Client: The site is a helical surface that mixes oily and aromatic side chains with charges of both signs. A binder has to cover the oily part without leaving the charges unanswered. The target is a DUF1492 domain-containing protein from Anaerostipes hadrus, and the binder is an 89-residue minibinder.
Target sequence: MEDLEIKEIEKKKRSLKRYKKNRALVNRLEEKLNLLDNRITSLRSPKLSDMPRGGTPITTEDLVSDKIELEERIERLKTKGKKLRSEILEEIDTLDEVKHAEILEMFFIDCMNPEDIAEAIPCNIRTVYRLYSEGVRLLTLNEQ
Starting binder: MRYEAEVGRIRLVVEEIGPYRYRMTNYFRKDGLEASRTQEIFPAQPGPLVEAYEENVREIAEEVGGEELLDEEDQAKVLVQVVNQMFFN

Consultant: Everything here, structures and binding outcomes alike, is computed; nothing has been measured. In the starting model, the binder's Y20 and A44 rest on the target's I6, and Q45 reaches I9, K13, V136 and the backbone of S133. G47 hydrogen-bonds to S133 through its own backbone. E54 forms a salt bridge with the target's R126, beside V50 and L79. V80 covers E115 and I125, N84 hydrogen-bonds to E115 and Y129, and F88 sits among F107, P114, Y129 and Y132.

Client: Start with helix 2. Does E to Q at position 72 reduce binding to the target?

Consultant: No, predicted binding holds, and the baseline stays as it is. E72 only grazes the target's R126, and Q72 has no lasting contact. Losing the negative charge probably matters little because E54 already pairs with R126.

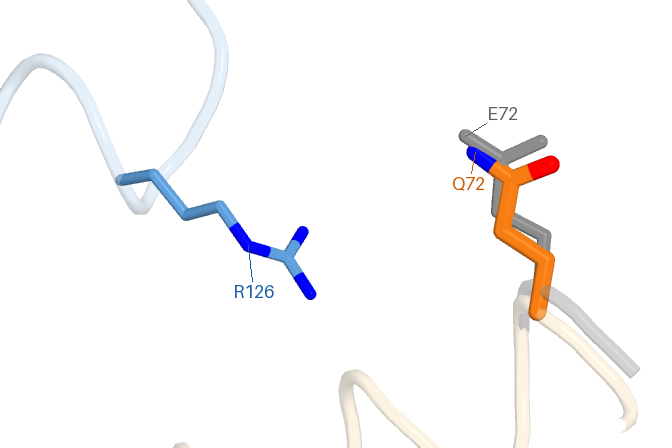
E to Q at position 72, with the old side chain in gray, the new one in orange and the target's R126 in blue. Only one of the repeated predictions is pictured each time, with dashes for its possible hydrogen bonds; the discussion ignores those that don't recur across predictions.

Client: Quick q: does F to Y at position 42, on a strand at the edge of the site, make the binder bind the target better?

Consultant: No, predicted binding stays about the same, so F42 remains in the baseline. F42 lightly touches the target's E2, and Y42 has no steady contact. The added hydroxyl apparently finds no partner.

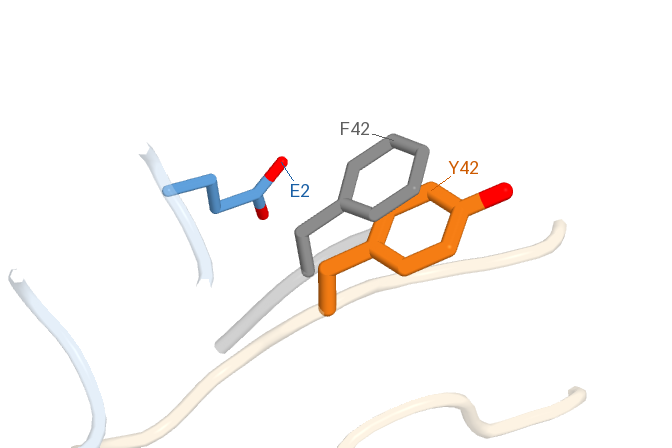
F to Y at position 42, shown with the target's E2.

Client: With respect to the target, does the F to K mutant at position 42 bind more tightly than the baseline?

Consultant: Yes, it is predicted to bind more tightly, and K42 joins the baseline. Where F42 had only a light touch on E2, K42 lies along the target's E2 and I6 and forms a salt bridge with D3. A positive charge likely suits this acidic patch better than a ring does.

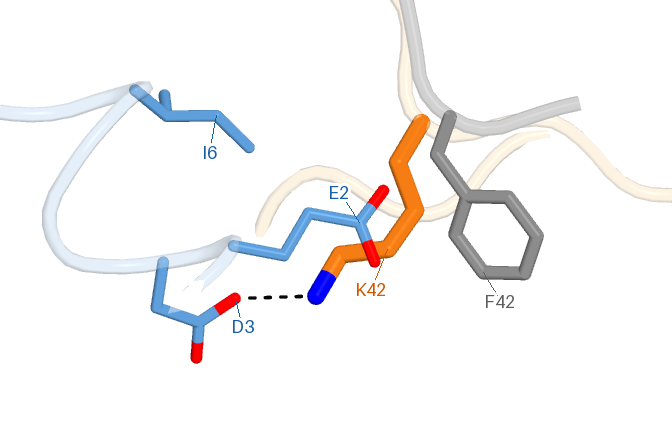
F to K at position 42, shown with the target's E2, D3 and I6.

Client: Can you tell me whether K to E at position 42, together with E to A at position 54 on helix 1, improves or worsens binding to the target?

Consultant: Neither; the pair looks neutral in the prediction, and the baseline keeps K42 and E54. E42 loses the salt bridge with the target's D3 and merely brushes M1, while A54 drops the one with R126. In exchange, the binder's E72 now pairs with R126 and Y20 reaches E10. Those gains may offset the losses, but the two mutations can't be judged separately.

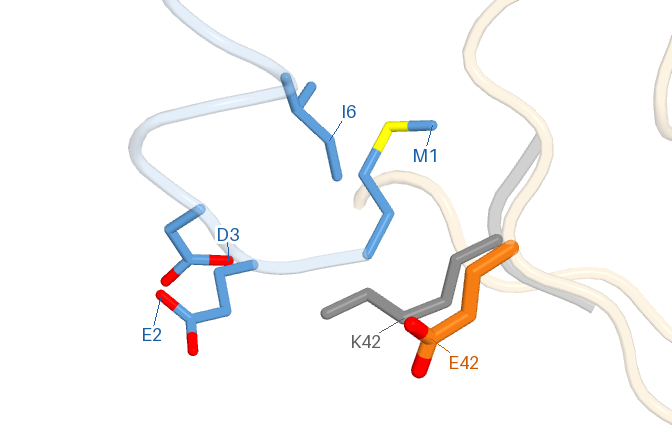
K to E at position 42, shown with the target's M1, E2, D3 and I6.

Client: Does Q to D at position 45, in the loop before helix 1, reduce binding to the target?

Consultant: Yes, it is predicted to reduce it, so Q45 stays. Q45 touches the target's I9, K13, S133 and V136 and hydrogen-bonds to the backbone of S133. D45 keeps a hydrogen bond to S133 and gains a salt bridge with R137, but loses I9, K13 and V136. The shorter side chain probably covers too little.

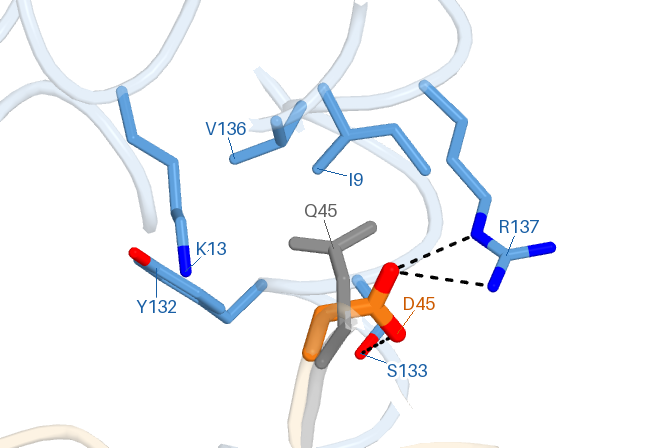
Q to D at position 45, shown with the target's I9, K13, Y132, S133, V136 and R137.

Client: Quick q: does Q to E at position 45, which restores the length, make the binder bind the target better?

Consultant: No, it is predicted to bind far worse, and Q45 stays. E45 still reaches the target's I9, K13 and S133 and adds a salt bridge with K13. It loses V136 and the hydrogen bond to the backbone of S133. Charge seems a poor substitute for Q's neutral polar group here.

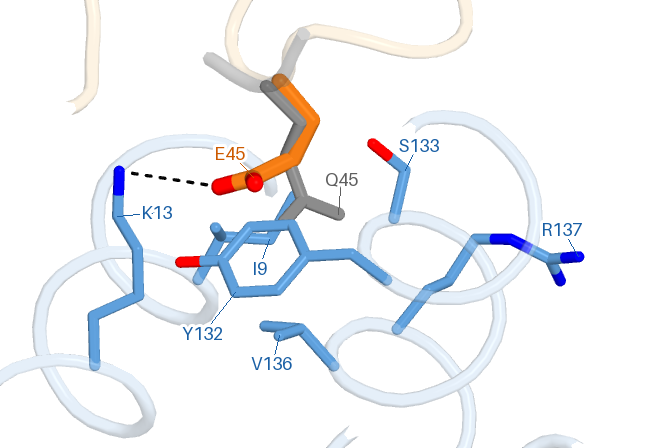
Q to E at position 45, shown with the target's I9, K13, Y132, S133, V136 and R137.

Client: With respect to the target, does the E to I mutant at position 54 bind more tightly than the baseline?

Consultant: No; predicted binding is essentially unchanged, and E54 stays. I54 gives up the salt bridge with the target's R126 for a faint contact with the same residue. That salt bridge is perhaps worth less than it looks.

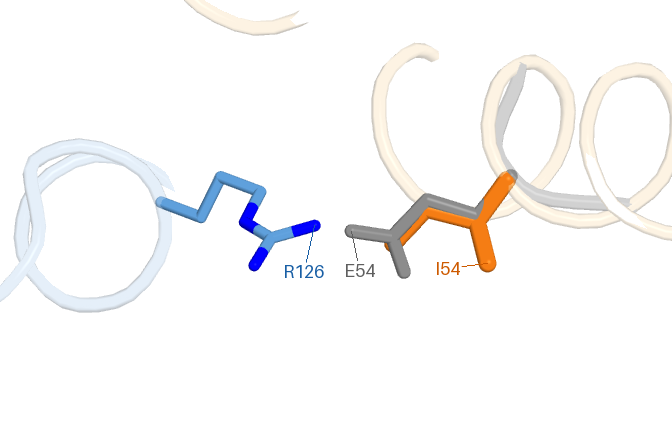
E to I at position 54, shown with the target's R126.

Client: Can you tell me whether L to F at position 49 plus E to T at position 54, both on helix 1, improves or worsens binding to the target?

Consultant: It improves predicted binding, and both mutations enter the baseline. Position 49 has no steady target contact before or after. T54 replaces the salt bridge with the target's R126 by a hydrogen bond, while the binder's E72 now forms a salt bridge with R126 and Q75 hydrogen-bonds to it. Sharing R126 among three polar partners may help, but the credit can't be divided between F49 and T54.

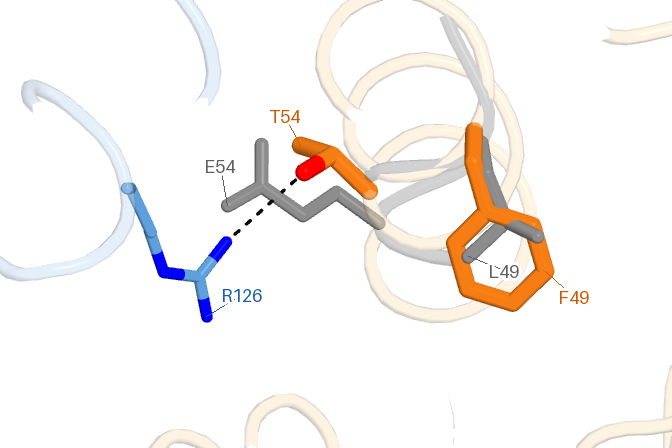
L to F at position 49 and E to T at position 54, shown with the target's R126.

Client: Does G to A at position 47, near the start of helix 1, reduce binding to the target?

Consultant: No, predicted binding holds, and G47 stays in the baseline. A47 keeps the backbone hydrogen bond to the target's S133. Elsewhere, L79 and Q75 lose their contacts with R126, and N84 loses its hydrogen bond to Y129. The contacts don't explain why those losses cost so little.

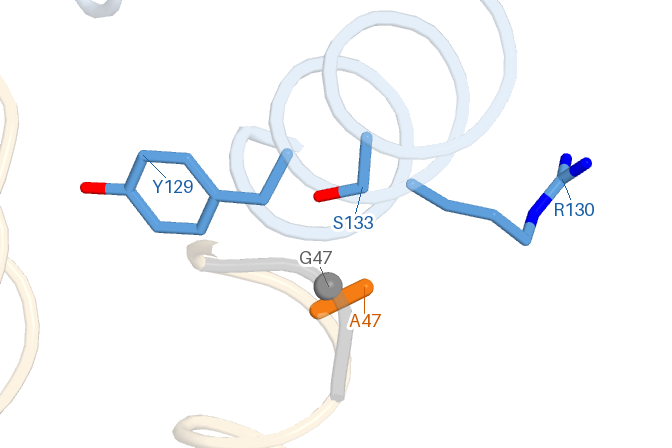
G to A at position 47, shown with the target's Y129, R130 and S133.

Client: Quick q: does G to N at position 47 make the binder bind the target better?

Consultant: No, it is predicted to bind far worse, so G47 stays. The model can't place this mutant reliably on the target, which leaves no contacts to compare with G47's backbone hydrogen bond to S133. N is both larger and more polar than G, and the prediction doesn't show which property hurts.

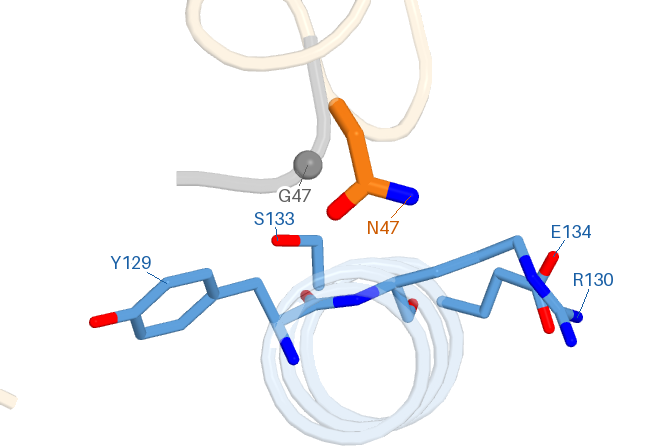
G to N at position 47, laid onto the earlier design's pose and shown with the target's Y129, R130, S133 and E134.

Client: With respect to the target, does the G to L mutant at position 47 bind more tightly than the baseline?

Consultant: No, predicted binding is essentially unchanged, and G47 stays. L47 keeps the backbone hydrogen bond to the target's S133 and adds contact with R130 and S133, without a visible payoff. Since L is also bulky, size alone is unlikely to be what sinks N47.

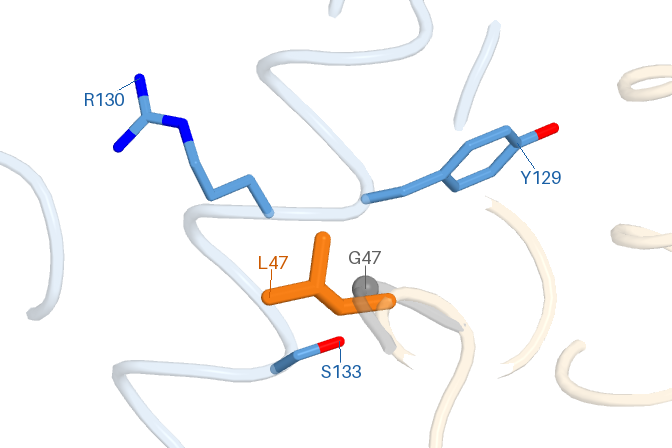
G to L at position 47, shown with the target's Y129, R130 and S133.

Client: Can you tell me whether Q to H at position 45 combined with Y to Q at position 53 on helix 1 improves or worsens binding to the target?

Consultant: It worsens predicted binding by a large margin, and the baseline keeps Q45 and Y53. H45 still touches the target's I9, S133 and V136 but loses K13 and the hydrogen bond to S133's backbone. Y53 only skims R126, and Q53 has no steady contact. K42 also leaves I6, and Q75 and L79 leave R126. The lost hydrogen bond may contribute, but the two mutations can't be separated.

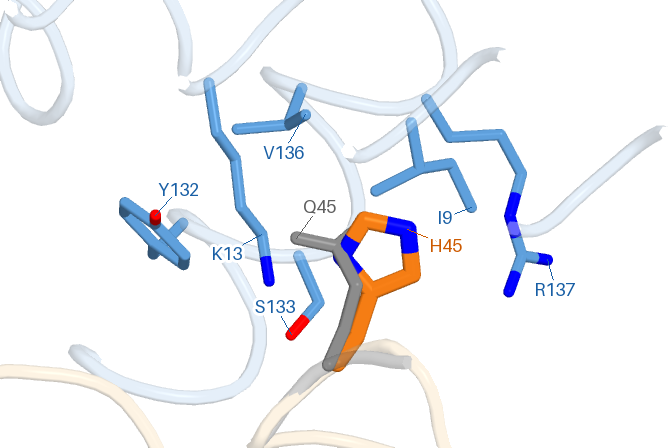
Q to H at position 45, shown with the target's I9, K13, Y132, S133, V136 and R137.

Client: Does Y to R at position 20, a loop residue, reduce binding to the target?

Consultant: No, predicted binding holds, and Y20 stays. R20 still lies against the target's I6 and adds a salt bridge with E10, while K42 loses its contact with I6. The new charge pairing may simply balance that loss.

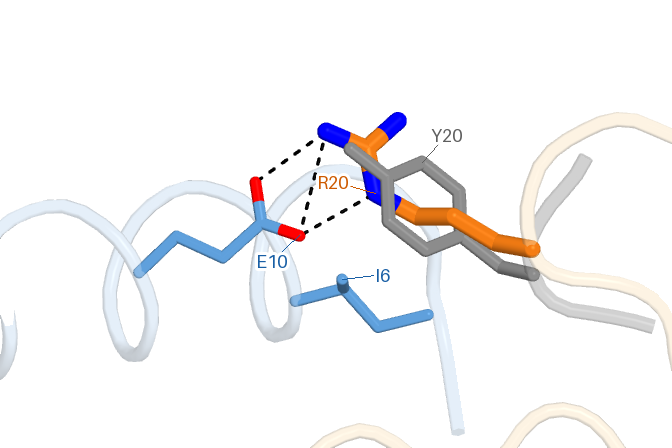
Y to R at position 20, shown with the target's I6 and E10.

Client: Quick q: does V to F at position 80 on helix 2 make the binder bind the target better?

Consultant: No, it is predicted to bind worse, so V80 stays. F80 covers the same target residues as V80, E115 and I125. However, N84 loses its hydrogen bonds to E115 and Y129, and K42 loses I6. The larger ring probably disturbs its surroundings without reaching anything new.

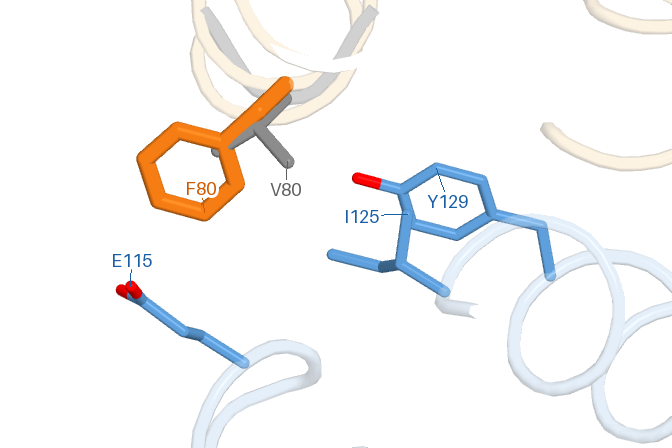
V to F at position 80, shown with the target's E115, I125 and Y129.

Client: The baseline now carries K42, F49 and T54. With respect to the target, does the Q to E mutant at position 45 bind more tightly than this baseline?

Consultant: No; predicted binding is weaker again, and Q45 stays. E45 forms a salt bridge with the target's K13 but sits close to E10, which has the same charge. It keeps I9, loses S133 and V136, and A44's backbone hydrogen bond to K13 disappears. The nearby negative charge likely offsets the attraction to K13.

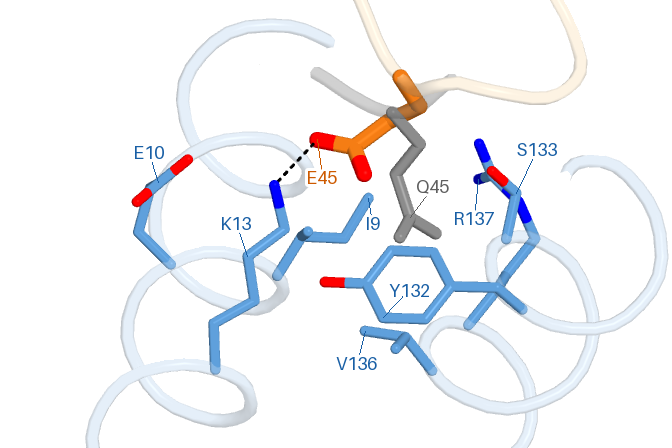
Q to E at position 45 in the updated baseline, shown with the target's I9, E10, K13, Y132, S133, V136 and R137.

Client: Can you tell me whether L to W at position 79 on helix 2 improves or worsens binding to the target?

Consultant: It worsens predicted binding by a large margin, and L79 stays. W79 touches more of the target than L79 does, adding I125 and Y129 to R126. Yet E72 and Q75 lose their polar links to R126, and V50 loses Y129. The bulk of W probably displaces neighbors that matter more than its own extra contacts.

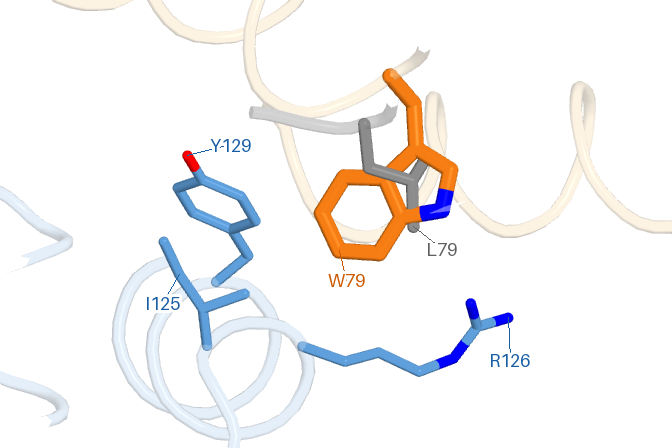
L to W at position 79, shown with the target's I125, R126 and Y129.

Client: Does P to V at position 43, next to K42, reduce binding to the target?

Consultant: No, it is predicted to increase it, and V43 joins the baseline. P43 has no steady target contact, and V43 has only a slight one with M1. Y20 also gains a hydrogen bond to the target's E10. That may help, but the contacts explain the gain only in part.

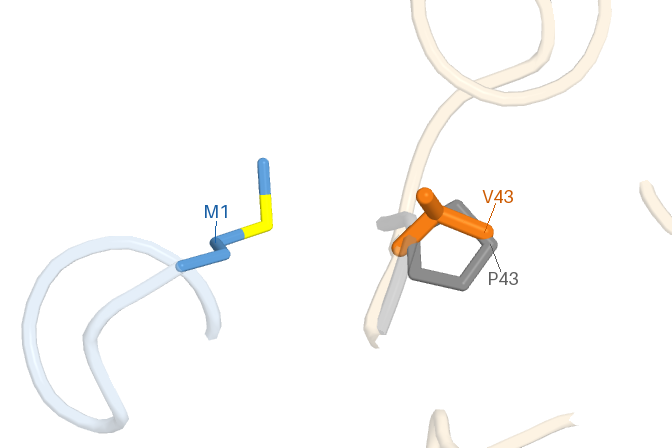
P to V at position 43, shown with the target's M1.

Client: Which design comes out best overall, and how does it compare with the start?

Consultant: The best is this latest baseline, with K42, V43, F49 and T54. It is predicted to bind far better than the starting design, and its modelled interface is confident.
Final binder: MRYEAEVGRIRLVVEEIGPYRYRMTNYFRKDGLEASRTQEIKVAQPGPFVEAYTENVREIAEEVGGEELLDEEDQAKVLVQVVNQMFFN

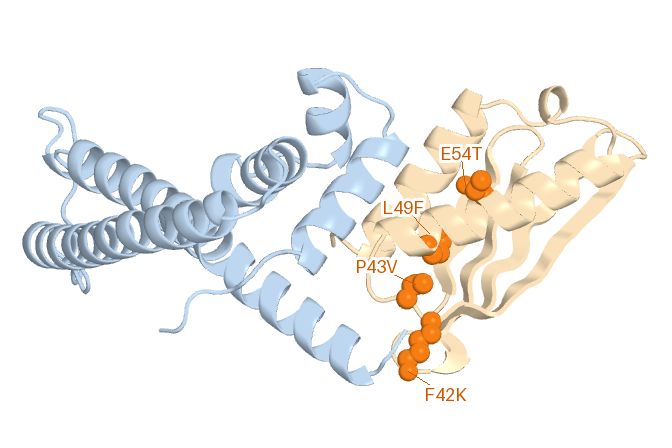
The whole final complex, with the target in pale blue, the binder in pale orange and the side chains that differ from the start as orange spheres.

Client: So what does this target want from a binder?

Consultant: The predictions favor a long positive side chain at position 42, facing the target's D3, E2 and I6. F and Y do less there. At 45 they favor a neutral Q that spans I9, K13, S133 and V136. D and E both score as weaker, and H does too, though only alongside a change at 53.

At 47, G serves through its backbone, A and L are tolerated, and N is best avoided. Around R126, several polar partners look better than reliance on one: T54, E72 and Q75 share it in the final model, though T54 arrived together with F49. On helix 2, keep L79 and V80 modest in size, since W and F there are predicted to hurt.

Y20 can rest on I6 and reach E10, and R does about as well. V at 43 is favored over P, for reasons only partly clear. P46, V50, V83, N84 and F88 cover or hydrogen-bond to the region around Y129 in the model, but none was varied, so their importance is inferred from contacts alone. The broad caution is that a new contact or salt bridge is no gain if it costs the neighbors theirs.